# Fitting a Nanobody to a ChrR-like Cupin

The site on this ChrR-like cupin domain-containing protein, from unclassified Candidatus Rokubacteria, posed a problem of mixed chemistry. Its strands and loops placed hydroxyl groups and small nonpolar side chains beside charged ones, so a nanobody had to cover hydrophobic surface while satisfying polar neighbours. Nothing was measured: all structures and outcomes here were computed.

Target sequence: MTDTPPSLFVDVAGRPWQERRPGIHWKVLWEEGDRRAVLMRYAPGAAIPRHRHLGDEQIFVLEGSVTDDTGTCTRGNYARRPPGCVHAVVSPGGALVLAIMTGGTEPVETVARDARHR

Starting nanobody sequence: QVQLQESGGGLVQAGGSLRLSCAASGTTERPTFSGWYRQAPGKEREFVATIDKNGIIEYADSVKGRFTISRDNAKNTVYLQMNSLKPEDTAVYYCAVYFIPRGSPVSVETYWGQGTQVTVSS

Computed backbone of the complex, before any changes:
């Protein structure tokens, strides 16, 4: 009988929170190459500026909600960010989110709202 | 310039009700979401309620069942109906609106009102 890779079990409570940006922390649950699963915590009002997903991201919201320009994903619901997706995300009341992703993201240049309107 | 004006605050006895309003001016664009936050003396500002442009609503646990957020798009106004008020609801209440860009280089923009005092006496 050949050995097969075992299941990975993670003690999430035992992992430290790491700050990703103001008001947003995460725990890396596992990571292999450009793929990873993270638990993300948003403080109320915390935002991720406009960015492009280079690979796929799948999220499941455990608490609270996250909102982008097209909609809100609330507790118990799922959202997918396919490769090439460009958006900004805000959590109005804070959130706890499981995210599974490949390829990461890159920032996208933005212009202030007032500079756009004359 | 987007400007927000809260109104409807005041002094009320415990168990009473107040209705806050937040009127937006300086834009015809609908916010991605609008919400209410509050700050009591010596404490950090805390989330109260939010409503997004699709009608998805979220409340803080401390107010769920007592407070109701709603909006009137024609008047560009968001409301917070506060029932069964408690002394611990005493705070300055702020409305906020967020614009999250769609396919545009515009950054996320947040606008805040100047606040309205709510005082709940026992």

Numbering is sequential along each chain rather than by an antibody scheme, and all substitutions were in the binder.

## 1. Ile56Met

Taken alone, Ile56Met was predicted to bind far less tightly than the starting design, which remained the running best. In CDR2, isoleucine had rested against target Thr72; methionine also reached Thr74, while binder Lys64 came near the like-charged target Arg75. That repulsion and methionine's flexibility may have outweighed the added contact.

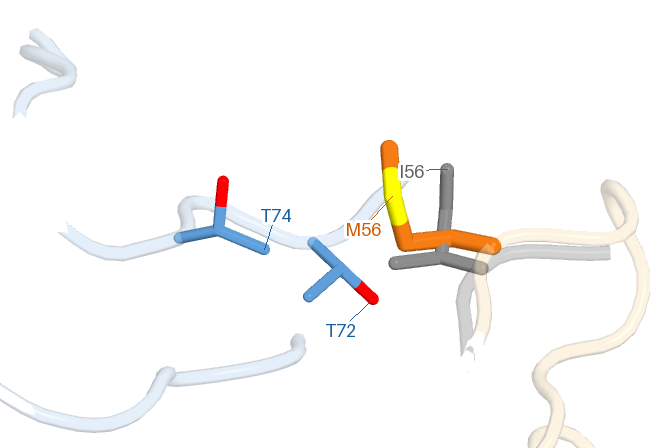
Ile56Met with target Thr72 and Thr74, the old side chain in gray, the new in orange and target residues in blue. Throughout, dashed lines are the polar contacts of just the one model drawn; the text follows the consensus of the predictions, so the two can differ.

## 2. Phe33Leu

Carrying Phe33Leu, the binder was predicted to bind better and became the running best. This CDR1 position kept target Thr67 and Pro92 but released Val90. Binder Tyr37 and Tyr98 now packed against target Pro92, and binder Glu29 gained a salt bridge to target Arg116. The smaller side chain perhaps let its neighbours close in.

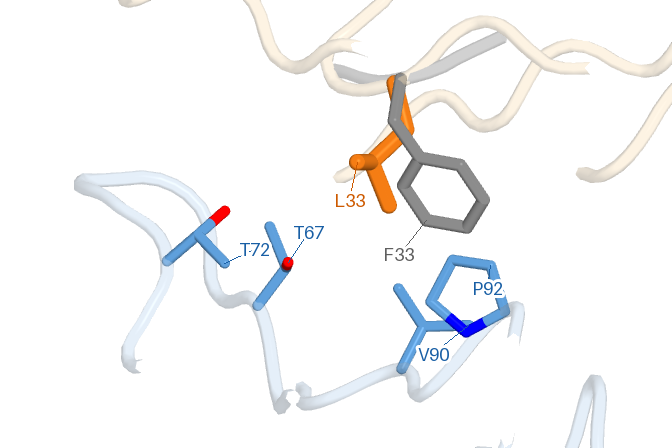
Phe33Leu with target Thr67, Thr72, Val90 and Pro92.

## 3. Tyr98Val

Introduced into CDR3, Tyr98Val roughly conserved the predicted affinity and was not adopted. Tyrosine had covered target Val90 and Pro92, whereas valine only grazed Val90. Binder Tyr37 lost its packing against target Pro92, but binder Leu33 picked up target Val90, possibly compensating.

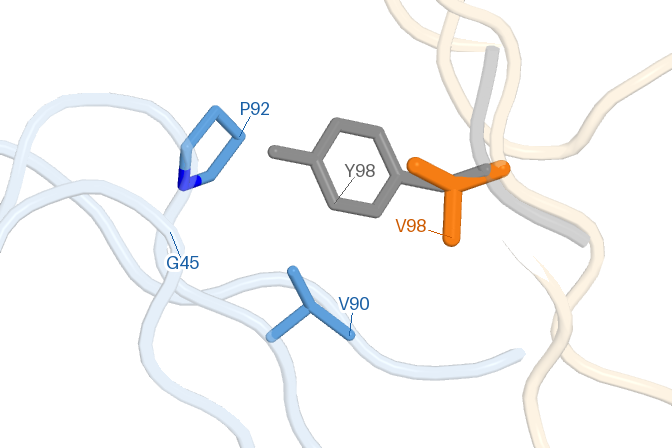
Tyr98Val with target Gly45, Val90 and Pro92.

## 4. Phe99Gly + Ile100Tyr

Phe99Gly + Ile100Tyr yielded a far looser predicted binder and was discarded. In CDR3, Phe99 had lain against target Arg113, and Ile100 against target Thr67, Asp68, Asp69 and Ala88. Neither replacement held a lasting contact, the binder shifted, and its Glu29 lost both salt bridges. Either substitution could have been responsible.

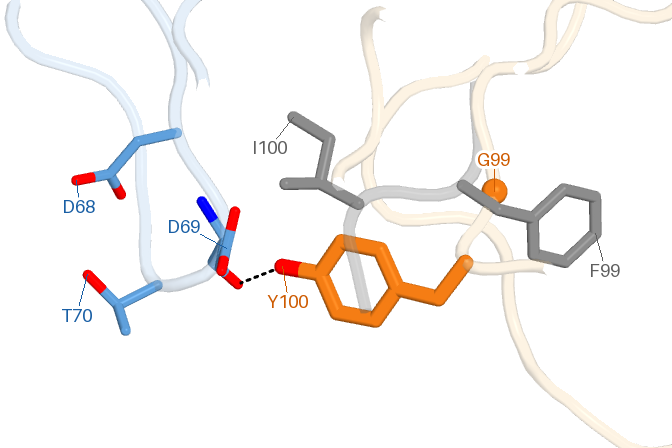
Phe99Gly + Ile100Tyr with target Asp68, Asp69 and Thr70, the old binder superimposed on the new pose.

## 5. Phe99Leu

On its own, Phe99Leu was expected to bind about as tightly as the running best, which stayed in place. Leucine only brushed target Arg113, where the ring had packed, and binder Arg102 gained contact with target Thr70. The ring therefore seemed dispensable.

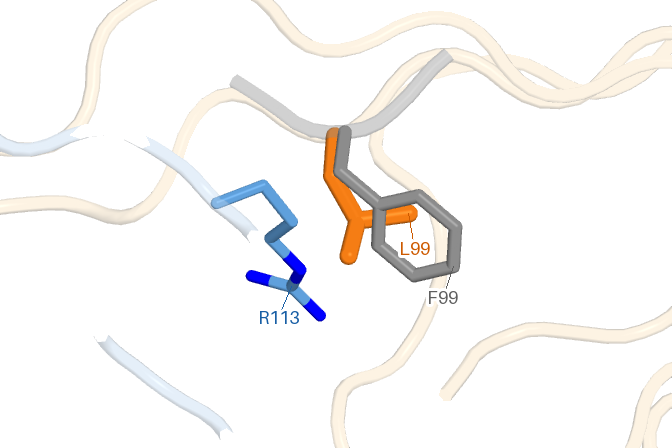
Phe99Leu with target Arg113.

## 6. Asp52Glu

With Asp52Glu, the binder was predicted to bind far worse, so aspartate stayed. This CDR2 residue had hydrogen-bonded to target Thr72, but the mutant could not be placed reliably. Since charge was unchanged, the extra methylene plausibly carried the carboxylate beyond its partner.

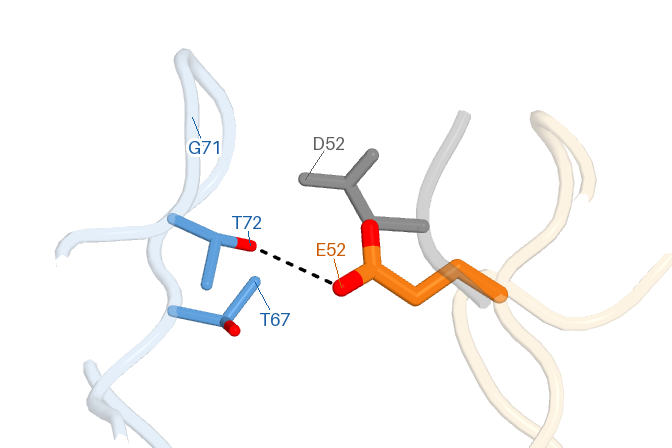
Asp52Glu with target Thr67, Gly71 and Thr72.

## 7. Thr32Ile

In CDR1, Thr32Ile compromised the computed affinity and was dropped. Threonine had skimmed target Thr67 and Asp68, and isoleucine added only glancing contacts with Asp69 and Val90. The binder moved, losing its Glu29 salt bridges and its Phe99 packing despite new CDR2 contacts. Added bulk may have displaced it.

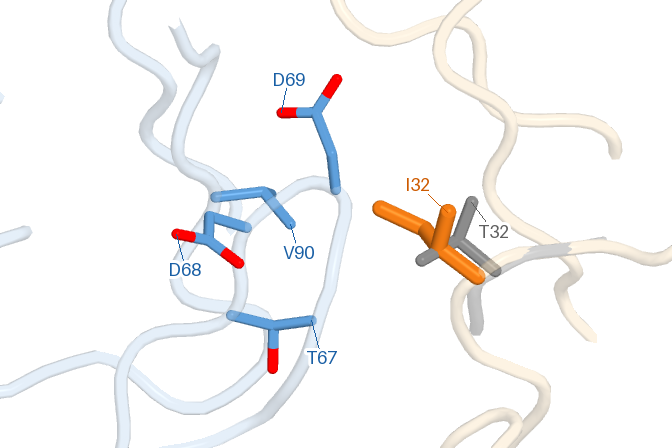
Thr32Ile with target Thr67, Asp68, Asp69 and Val90.

## 8. Leu33Tyr + Tyr111Trp

Leu33Tyr + Tyr111Trp produced much looser modelled binding and was rejected. Binder Leu33 had contacted target Thr67 and Pro92, and CDR3 Tyr111 had met target Arg113. No dependable arrangement emerged for the mutant. Both side chains grew, suggesting crowding, but their effects could not be separated.

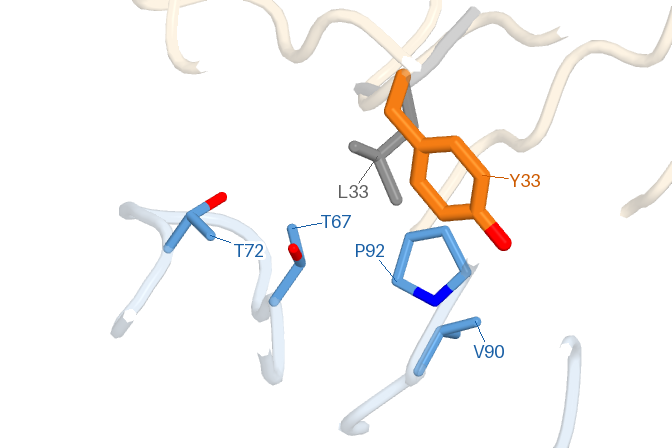
Leu33Tyr with target Thr67, Thr72, Val90 and Pro92.

## 9. Ile57Leu + Pro105Glu

The Ile57Leu + Pro105Glu mutant was predicted to bind more tightly and became the running best. CDR2 position 57 made no persistent target contact before or after. In CDR3, Pro105 had met target Val111 through packing and a backbone hydrogen bond; glutamate instead lay against target Arg113 and formed a salt bridge with it.

The surrounding loop also changed partners: binder Pro101 and Gly103 engaged target Arg50, while binder Phe99 and Val106 left target Arg113. Charge pairing was a plausible benefit, although neither substitution was tested alone.

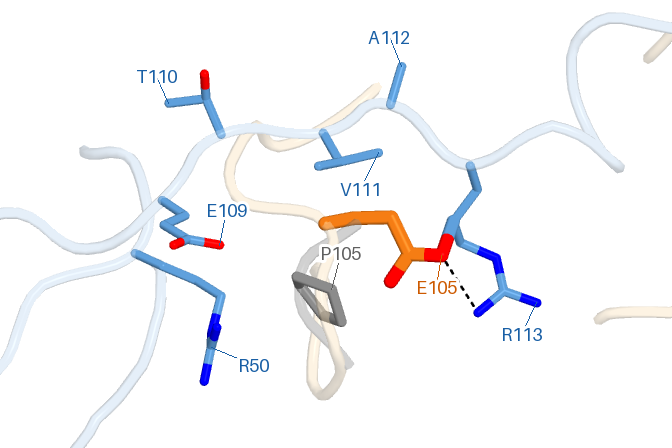
Pro105Glu with target Arg50 and the target loop from Glu109 to Arg113.

## 10. Tyr98Phe

Carrying Tyr98Phe, the binder was expected to bind worse, and tyrosine was retained. Both rings covered target Val90 and Pro92, so the contacts did not explain the cost of removing the hydroxyl.

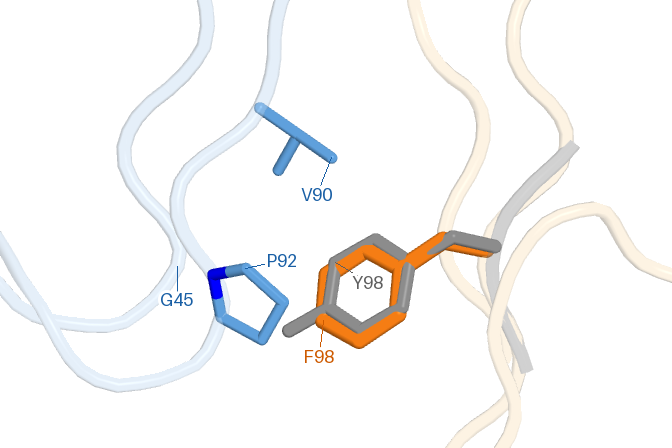
Tyr98Phe with target Gly45, Val90 and Pro92.

## 11. Thr50Phe

Introduced into CDR2, Thr50Phe improved the predicted affinity and was carried forward. Both residues touched target Pro92, so no new partner explained the gain. Aromatic faces pack well against proline rings, and phenylalanine may have covered this one more fully.

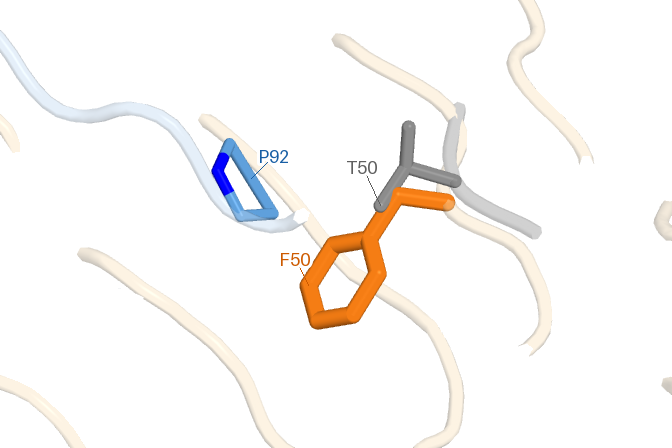
Thr50Phe with target Pro92.

## 12. Glu58Asp

Glu58Asp yielded a looser predicted binder and was set aside. This CDR2 glutamate had rested on target Gly64 and hydrogen-bonded to Ser65. Aspartate held neither contact, apparently being too short, and binder Tyr37 and Tyr98 lost their packing against target Pro92.

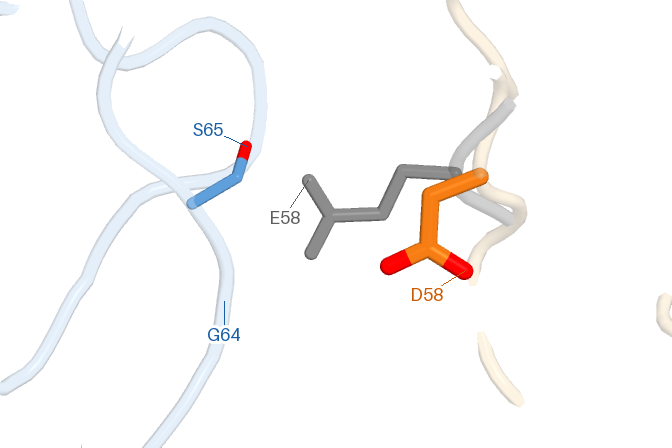
Glu58Asp with target Gly64 and Ser65.

## 13. Asp52Gln + Tyr98Gln

The Asp52Gln + Tyr98Gln mutant was computed to bind far less tightly and was not kept. The original residues had bonded to target Thr72 and covered target Val90 and Pro92, respectively; the mutant's position was uncertain. The earlier Asp52Glu result made position 52 a suspect, without establishing it as the cause.

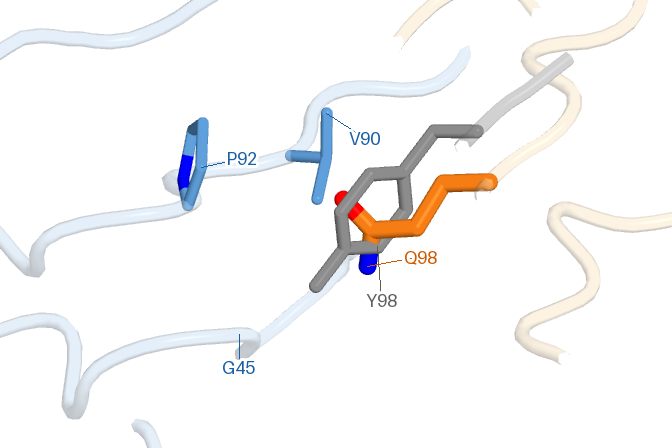
Tyr98Gln with target Gly45, Val90 and Pro92.

## 14. Ile56Val

With Ile56Val, the binder was predicted to bind much like the running best, which it did not replace. Valine preserved the contact with target Thr72, and binder Ser107 gained a hydrogen bond to the backbone of target Val111. Set beside Ile56Met, this suggested a preference for compact, beta-branched side chains.

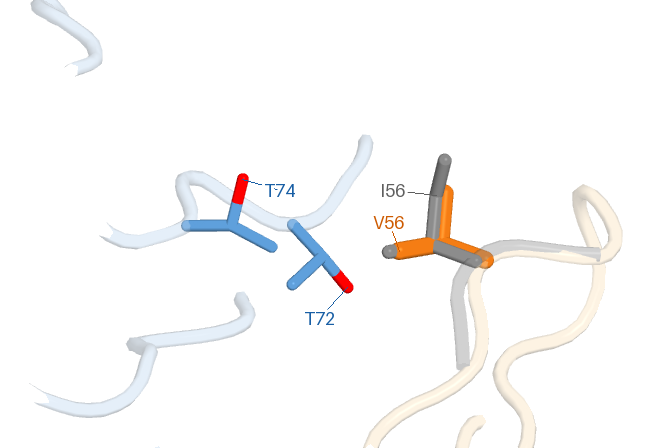
Ile56Val with target Thr72 and Thr74.

## 15. Ile100Gly

Ile100Gly severely compromised the modelled affinity and was discarded. Isoleucine had spanned target Thr67, Asp68, Asp69, Ala88 and Val90, whereas glycine scarcely reached Asp69. The binder shifted, and its Arg102 and Glu109 lost packing. The isoleucine probably anchored CDR3, and glycine may also have made the loop more flexible.

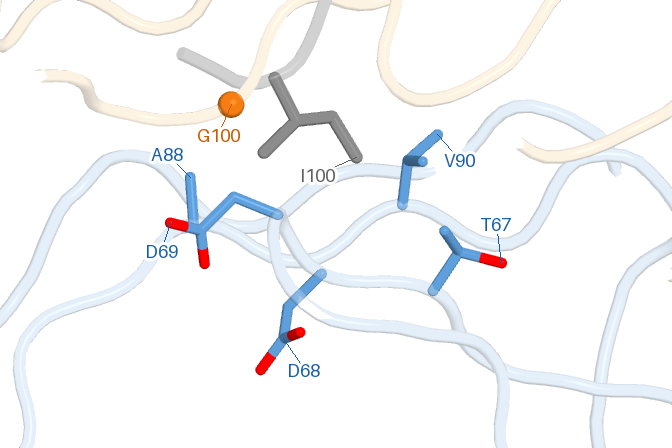
Ile100Gly with target Thr67, Asp68, Asp69, Ala88 and Val90.

## 16. Thr32Ser + Gly103Pro

Thr32Ser + Gly103Pro gave looser predicted binding and was dropped. Serine lost threonine's faint contacts with target Thr67 and Asp68, while proline kept the CDR3 backbone hydrogen bond to target Arg50. The binder nevertheless moved, and its Tyr37 and Glu109 lost packing. Either a smaller residue at 32 or a stiffer loop could have contributed.

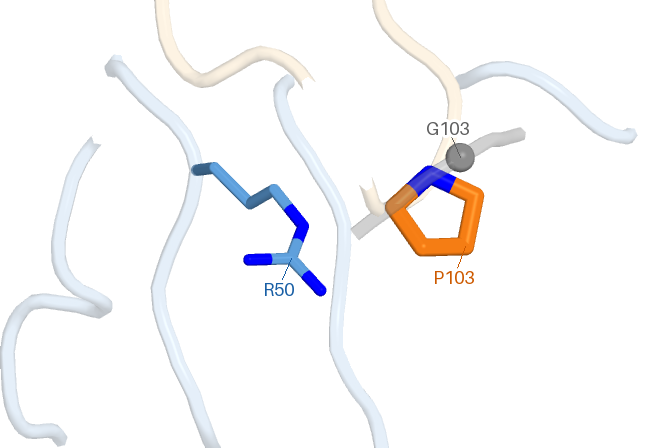
Gly103Pro with target Arg50.

## 17. Phe50Trp

Taken alone, Phe50Trp was predicted to bind less tightly, leaving the running best unchanged. Tryptophan kept target Pro92, reached Thr72 and hydrogen-bonded to Ser65. However, binder framework residues Tyr37 and Phe47 lost their packing against that proline, suggesting that the larger ring gained contacts at its neighbours' expense.

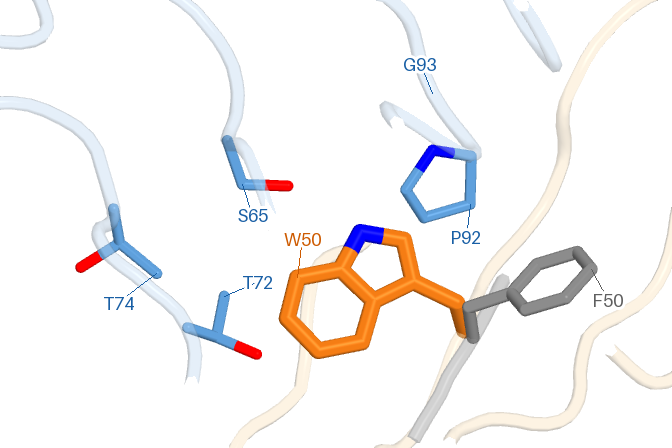
Phe50Trp with target Ser65, Thr72, Thr74, Pro92 and Gly93.

## The final design and the target's preferences

The best design carried Phe33Leu + Thr50Phe + Ile57Leu + Pro105Glu and was predicted to bind far better than the start, with a confidently modelled interface.

Final sequence: QVQLQESGGGLVQAGGSLRLSCAASGTTERPTLSGWYRQAPGKEREFVAFIDKNGILEYADSVKGRFTISRDNAKNTVYLQMNSLKPEDTAVYYCAVYFIPRGSEVSVETYWGQGTQVTVSS

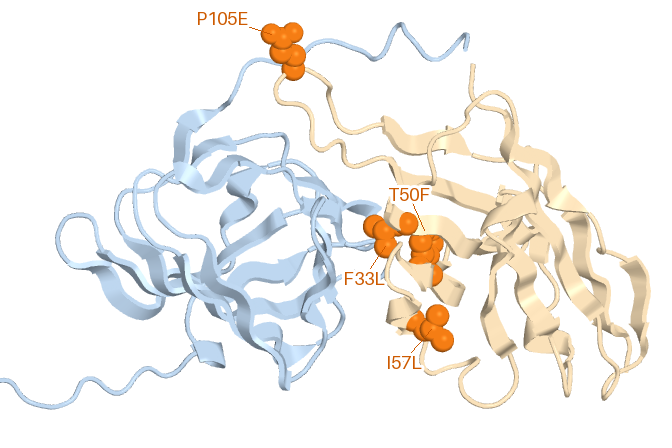
The final complex, with the target in pale blue, the binder in pale orange and side chains changed from the start as orange spheres.

The predictions favored a closely fitted nonpolar cluster around target Pro92 and Val90, built from binder Leu33, Tyr37, Phe47, Phe50 and Tyr98, with Ile100 extending it toward target Asp69. Leucine was preferred to phenylalanine at binder position 33, and phenylalanine to threonine or tryptophan at 50. Position 98 followed no simple size rule, tolerating valine but, in a later background, not phenylalanine.

Polar contacts appeared to depend on reach: binder Asp52 suited target Thr72, and binder Glu58 suited target Ser65. Nearby, binder position 56 accepted isoleucine or valine. Target Arg113 was met by binder Glu29 and Glu109. Binder Glu105 showed only a backbone hydrogen bond to target Val111 in the final model, leaving its salt bridge uncertain.

The predictions argued against changing the length of the binder's acids at 52 and 58, removing the side chain at 100, or introducing isoleucine at 32 or methionine at 56. They generally favored side chains that fitted the existing arrangement over ones that simply touched more of the target.